Scientist: The target is a STAS/SEC14 domain-containing protein from Alphaproteobacteria: MPIHVDIHHPSRLVVAVVRGAFTADDVREAVQQALASDVLHYGKLIDIASPTFPMNKAGVEAIANLILSRNAGKTPGPVAFVVSPGQAADNAETFARLTGGLRPVKVFQSLHEARKWLAGISRPPA

The starting minibinder is: NDDEDFREFMRELSRLFNKLEDEGDDESIEEYLDLLVEADKKGFGPYVLMAAIVAILYFKRKKKN

Structure prediction before any mutation:
Amino acid sequence: MPIHVDIHHPSRLVVAVVRGAFTADDVREAVQQALASDVLHYGKLIDIASPTFPMNKAGVEAIANLILSRNAGKTPGPVAFVVSPGQAADNAETFARLTGGLRPVKVFQSLHEARKWLAGISRPPA
Amino acid sequence: NDDEDFREFMRELSRLFNKLEDEGDDESIEEYLDLLVEADKKGFGPYVLMAAIVAILYFKRKKKN
Repeated sequence: MPIHVDIHHPSRLVVAVVRGAFTADDVREAVQQALASDVLHYGKLIDIASPTFPMNKAGVEAIANLILSRNAGKTPGPVAFVVSPGQAADNAETFARLTGGLRPVKVFQSLHEARKWLAGISRPPA
Repeated sequence: NDDEDFREFMRELSRLFNKLEDEGDDESIEEYLDLLVEADKKGFGPYVLMAAIVAILYFKRKKKN
């Protein structure tokens, strides 16, 4: 399955892994699964191994502006992108820069560091 | 005309995202996903992934009737 979504209720974490080519049906299933529960406030780990965020910077900006123009009265959870170096990282950094004021958004190249960061935000320190 | 097709896609995406936020029901989700399917067929596949991620990151589903 090129897009895999897991919802971990005990740790309040949604994990989405995007690997390789995908169809619109794969996207439909992933979105349906992710939205099956009220998880807006959960941490989100988005692992994009390949392909890169393949749209250009202007496309990333256009979609980010859609979100920003609506302004949240919401409290969405933090987002960690795990991406390979290159185009995916550049696009993820652009998205993180544009939307980071709404909630914490960070880009990692290590799954371990991403999970560690999310755990620190999702659970208060002792 | 690719530019006109892209502008139409972005207009529809904005409209359906607003509907998702306002209604948040199964119908609005289905319409949003139908747009993504149509966009993929027209070669806008790169935007389909980002639009899907955005839905996951910023949308809250209302309780099903």

Colleague: None of these binders has been made or tested, so every structure and outcome is a prediction.

Scientist: Binder L57, in helix 3, rests against target K44, I46, V79 and F95, with a backbone hydrogen bond to R103. What happens to binding with L57H?

Colleague: It is predicted to deteriorate sharply, and no reliable pose emerges. A polar ring probably suits this largely hydrophobic pocket poorly.

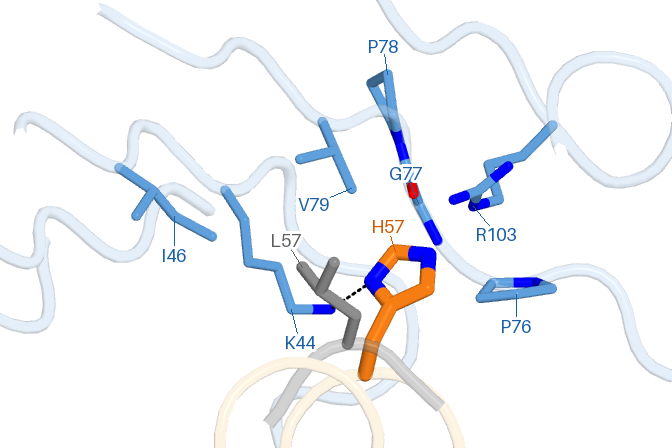
L57H near target K44, I46 and V79, with the old side chain gray, the new one orange and target residues blue. Throughout, dashed lines are the polar contacts of just the one model drawn; some don't hold up in repeat predictions, and the text doesn't count them.

Scientist: Next door, binder Y58 touches target I67 and R103 and has a backbone hydrogen bond to K74. Where does Y58F stand against the starting design?

Colleague: Ahead in predicted binding, so it becomes the template for further mutations. F58 keeps those contacts and adds target P76 and L102. Shedding the hydroxyl may let the ring settle among these nonpolar residues.

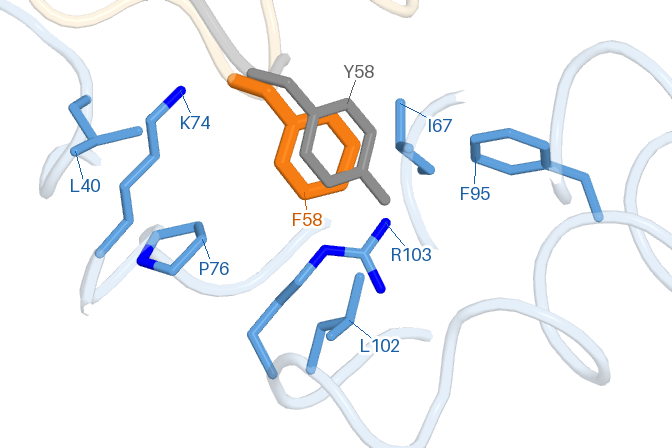
Y58F among target I67, P76, L102 and R103.

Scientist: Binder K60, in the loop after helix 3, touches target L40. Is K60P neutral?

Colleague: No, it is predicted to be detrimental. Proline finds no lasting contact, and binder D22 loses its salt bridge to target R70. A stiffer loop may disturb the fit.

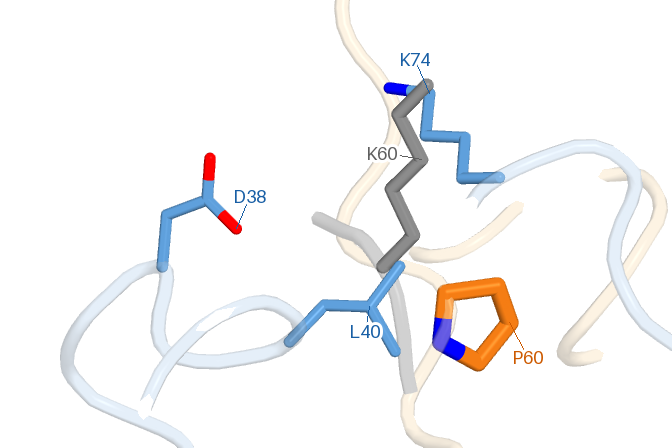
K60P near target D38, L40 and K74.

Scientist: Binder D40, in helix 2, touches target A24. In helix 3, A51 grazes target I63 and L57 meets target K44, V79 and F95. What does D40S+A51Y+L57Y do?

Colleague: Predicted binding falls steeply, with no dependable pose. The blame cannot be divided, though tyrosine, like histidine, may fit the leucine's pocket badly.

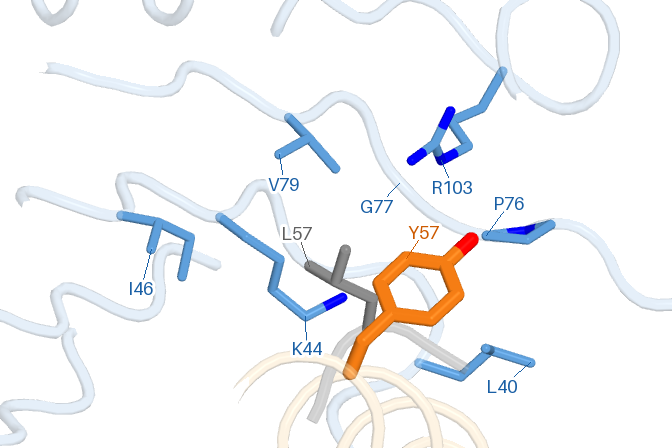
L57Y laid onto the earlier design's pose, near target K44, I46 and V79.

Scientist: Binder V54, in helix 3, contacts target I63, I67 and F95. Where does V54A stand?

Colleague: About level in the predictions, so the template stays. Alanine retains only target I67, suggesting that valine's extra bulk contributes little.

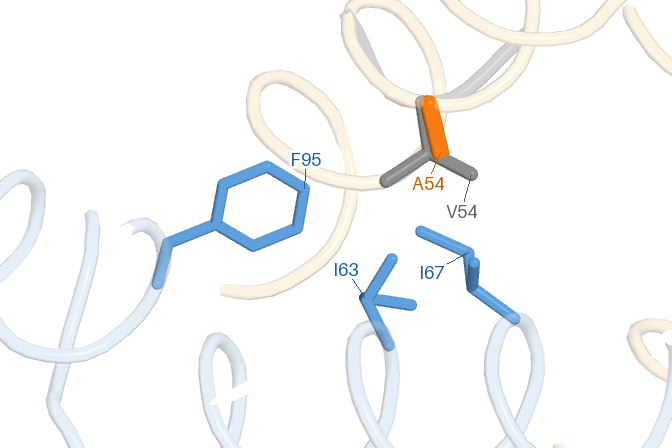
V54A beside target I63, I67 and F95.

Scientist: Binder F17, in helix 1, lies on target L66 and I67. Is F17Y neutral?

Colleague: Yes, it is predicted to be roughly neutral, and it is not kept. Tyrosine holds both contacts, reaches target R70 and hydrogen-bonds to N71. Packing lost elsewhere, on target I63 and F81, may offset that.

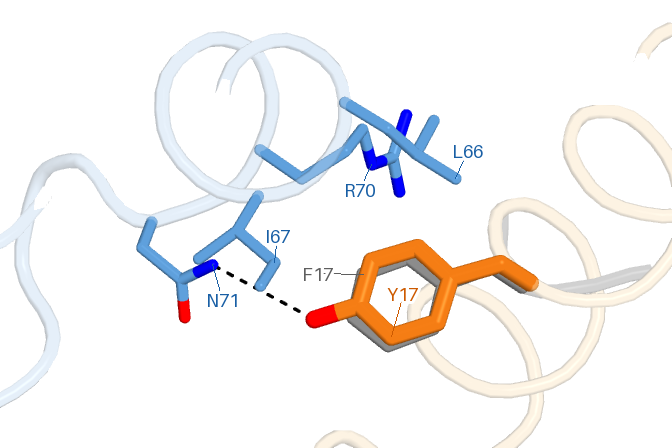
F17Y beside target L66, I67, R70 and N71.

Scientist: Binder L33, in helix 2, sits against target R28, V31 and Q32. What happens with L33E?

Colleague: Binding is expected to weaken greatly. Glutamate gains a salt bridge to target R28 and a hydrogen bond to Q32, but gives up V31. Those polar bonds probably cannot repay the lost hydrophobic contact and the cost of stripping water from a charge.

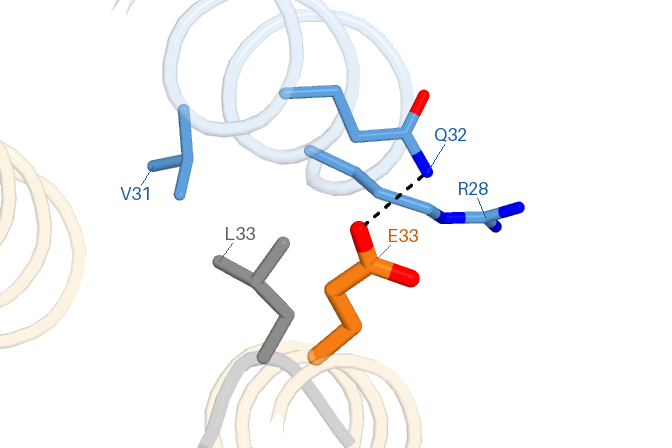
L33E against target R28, V31 and Q32.

Scientist: Binder N18, in helix 1, touches target R70, while binder D40 and K60 touch target A24 and L40 respectively. Where does N18D+D40F+K60P stand?

Colleague: Behind the template in predicted binding. D18 forms a salt bridge with target R70, F40 covers target F22, T23 and A24, and P60 still meets target L40. However, binder D22 loses its own bridge to R70, so the new one may merely replace it.

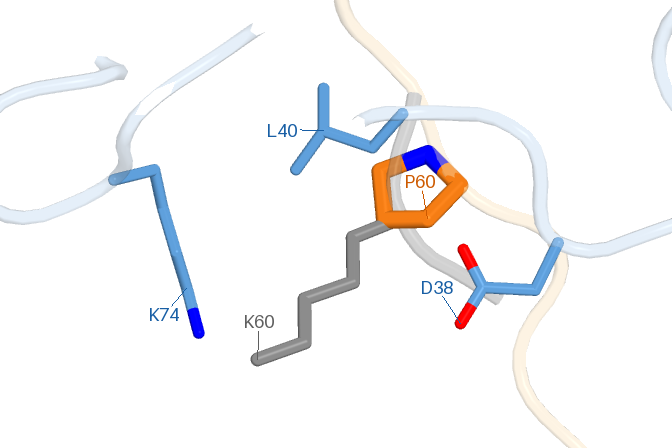
K60P in this variant, near target D38, L40 and K74.

Scientist: Binder E21, in helix 1, touches target R70 and pairs with the charge of K74. With D40 still on target A24 and K60 on target L40, is E21Q+D40F+K60P neutral?

Colleague: No, it is predicted to be beneficial, and this variant becomes the template. Q21 keeps target R70 and hydrogen-bonds to the backbone of A72, a residue binder P60 also touches. F40 again covers target F22, T23 and A24. The previous variant shares two of these mutations, so the difference lies in gaining Q21, keeping N18, or both.

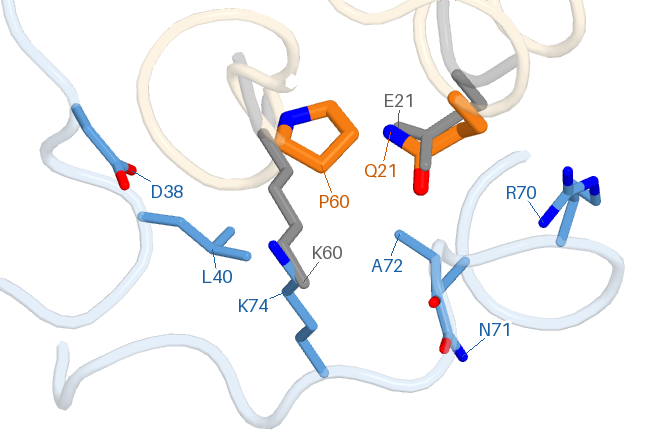
E21Q and K60P near target L40, R70, A72 and K74.

Scientist: Binder F58 nestles among target I67, P76, L102 and R103. What happens with F58A?

Colleague: Computed binding deteriorates badly. Alanine loses all that packing and makes just a backbone hydrogen bond to target N71. The ring's bulk appears necessary to fill this site.

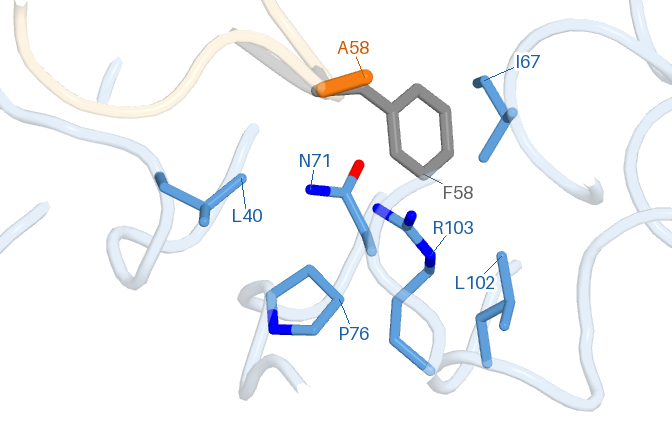
F58A among target I67, N71, P76 and L102.

Scientist: Binder E30, in helix 2, makes a salt bridge to target R28 and a hydrogen bond to Q32. In helix 3, L49 contacts target V18, F22 and F53, and A52 brushes target V27 and V31. Where does E30Y+L49R+A52T stand?

Colleague: It is predicted to fall far behind, with no credible pose. Burying arginine among hydrophobic residues is a plausible cause, though the other mutations may contribute.

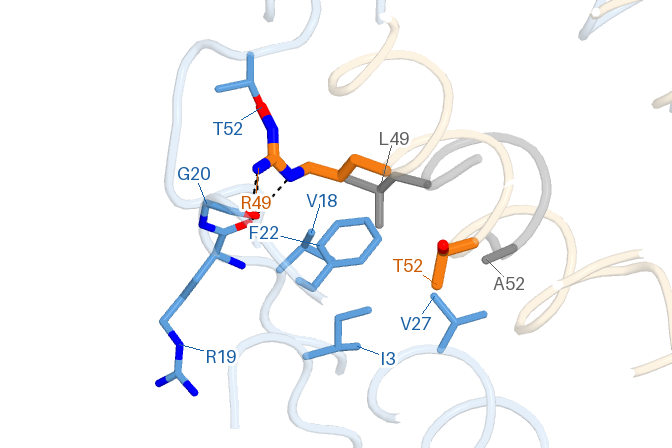
L49R and A52T near target V18, F22 and V27.

Scientist: Is L49W alone neutral, in that same pocket of target V18, F22 and F53?

Colleague: No, it is predicted to be very harmful, and the binder cannot be placed with confidence. Tryptophan is hydrophobic but probably too large.

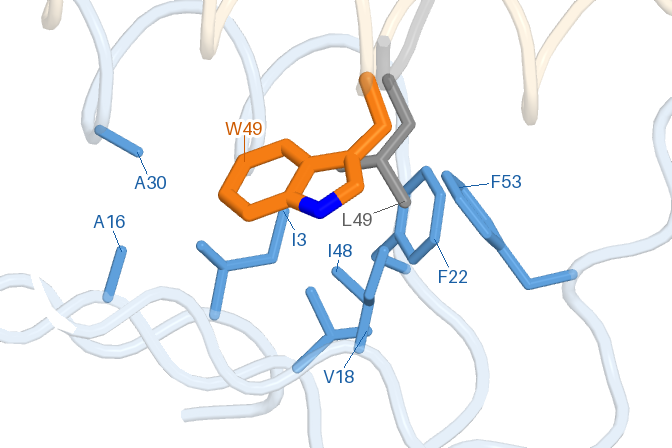
L49W among target V18, F22, I48 and F53.

Scientist: Binder L33 lies on target R28, V31 and Q32. Binder Y47, in helix 3, touches target M55 and G59 and hydrogen-bonds to the N56 backbone. Binder loop residue R61 touches target D38 and hydrogen-bonds to the L35 backbone. What does L33Q+Y47M+R61V do?

Colleague: Predicted binding drops sharply, and the pose shifts. Q33 keeps target R28 and V31 and bonds to the R28 backbone, M47 retains only target M55, and V61 leans on target L35. Losing the hydrogen bonds from Y47 and R61 may matter, but no mutation is isolated.

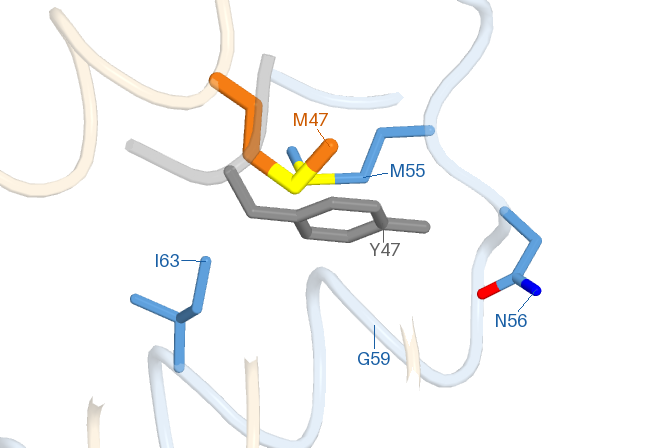
Y47M beside target M55, N56 and G59.

Scientist: Binder Y32, in helix 2, has no stable contact. A55, in helix 3, skims target L35, on which binder loop residue F59 rests. Where does Y32F+A55P+F59V stand?

Colleague: Far behind, by prediction. F32 reaches target V31, P55 meets target L66, and V59 moves to target I67 and R70, while packing on target I46 and F95 thins. Proline may distort helix 3, though it need not be the only cause.

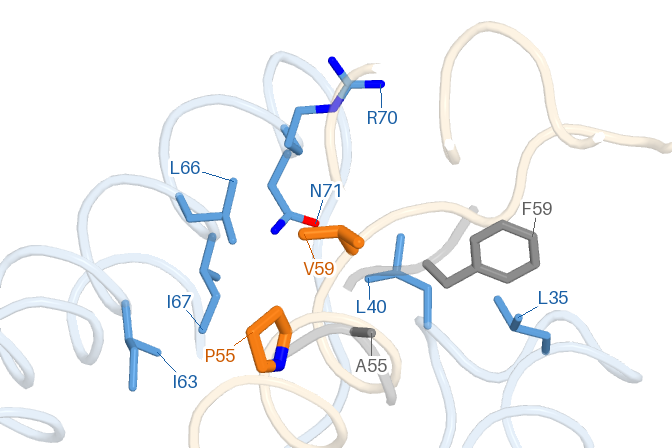
F59V and A55P near target L35, L66, I67 and R70.

Scientist: Binder D2, at the start of helix 1, has no regular partner on the target. Is D2N neutral?

Colleague: Yes, predicted binding is about the same, and the template stays. Asparagine makes no lasting contact either, presumably being too far away.

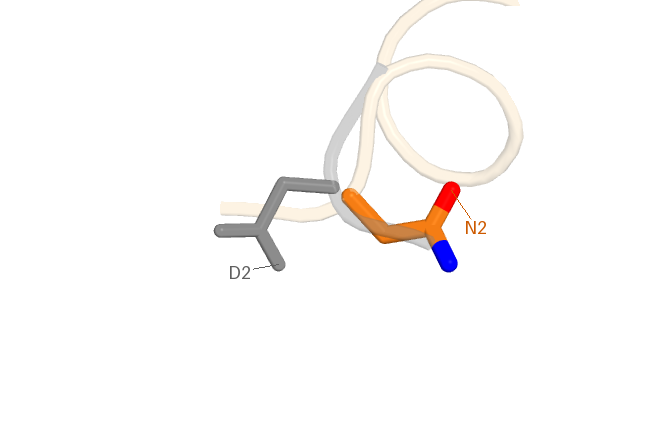
D2N, with no target residue close enough to draw.

Scientist: Binder L33 contacts target R28, V31 and Q32, L49 contacts target V18, F22 and F53, and R61 contacts target L35 and D38. What happens with L33M+L49F+R61V?

Colleague: Binding is expected to suffer greatly, and no trustworthy pose appears. Phenylalanine may crowd the pocket around binder position 49, as tryptophan seems to, but its effect cannot be separated from the others.

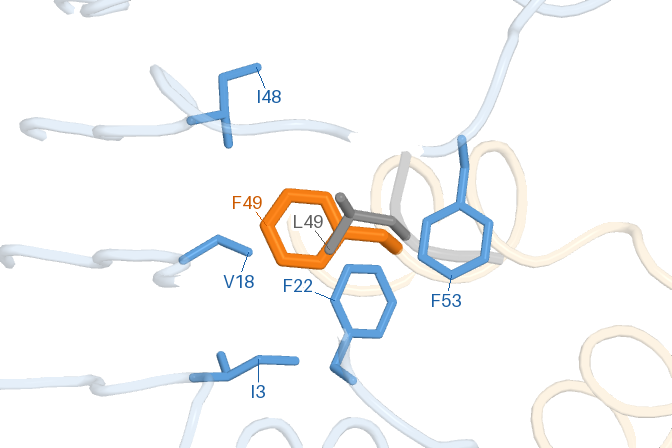
L49F among target V18, F22 and F53.

Scientist: Binder F40 covers target F22, T23 and A24. Where does F40R stand?

Colleague: Behind the template in modelled binding. Arginine trades that packing for a hydrogen bond to the backbone of target F22, and binder Y47 loses its bond to target N56. A flat ring seems to suit this surface better.

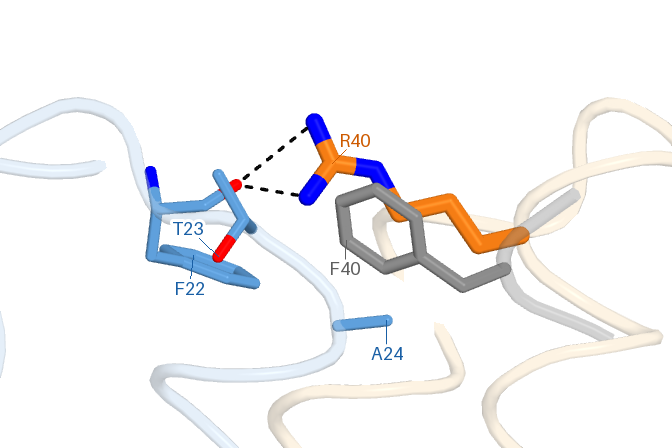
F40R beside target F22, T23 and A24.

Scientist: Which design is best overall?

Colleague: The one carrying E21Q+D40F+Y58F+K60P, predicted to bind far better than the start, with a confidently modelled interface: NDDEDFREFMRELSRLFNKLQDEGDDESIEEYLDLLVEAFKKGFGPYVLMAAIVAILFFPRKKKN

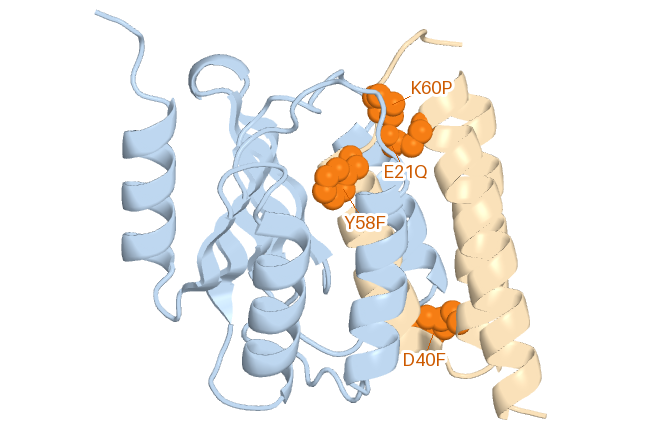
The final complex, with the target pale blue, the binder pale orange and side chains that differ from the start as orange spheres.

Scientist: So what does this target want from a binder?

Colleague: The predictions favor closely fitted hydrophobic side chains on binder helix 3: leucine at 49 against target V18, F22 and F53, leucine at 57 against target I46, V79 and F95, and phenylalanine at 58 against target I67, P76 and L102. On helix 2 they favor leucine at 33, and phenylalanine over arginine at 40. Binder Q21 and P60 are favored only in combination with F40, and K60P alone is unfavorable. F17Y, V54A and D2N are tolerated.

They argue against larger or charged residues at binder position 49, polar rings at 57, a small residue at 58, and possibly proline within helix 3. They also disfavor trading hydrophobic packing for a salt bridge or hydrogen bond, as at positions 33 and 40.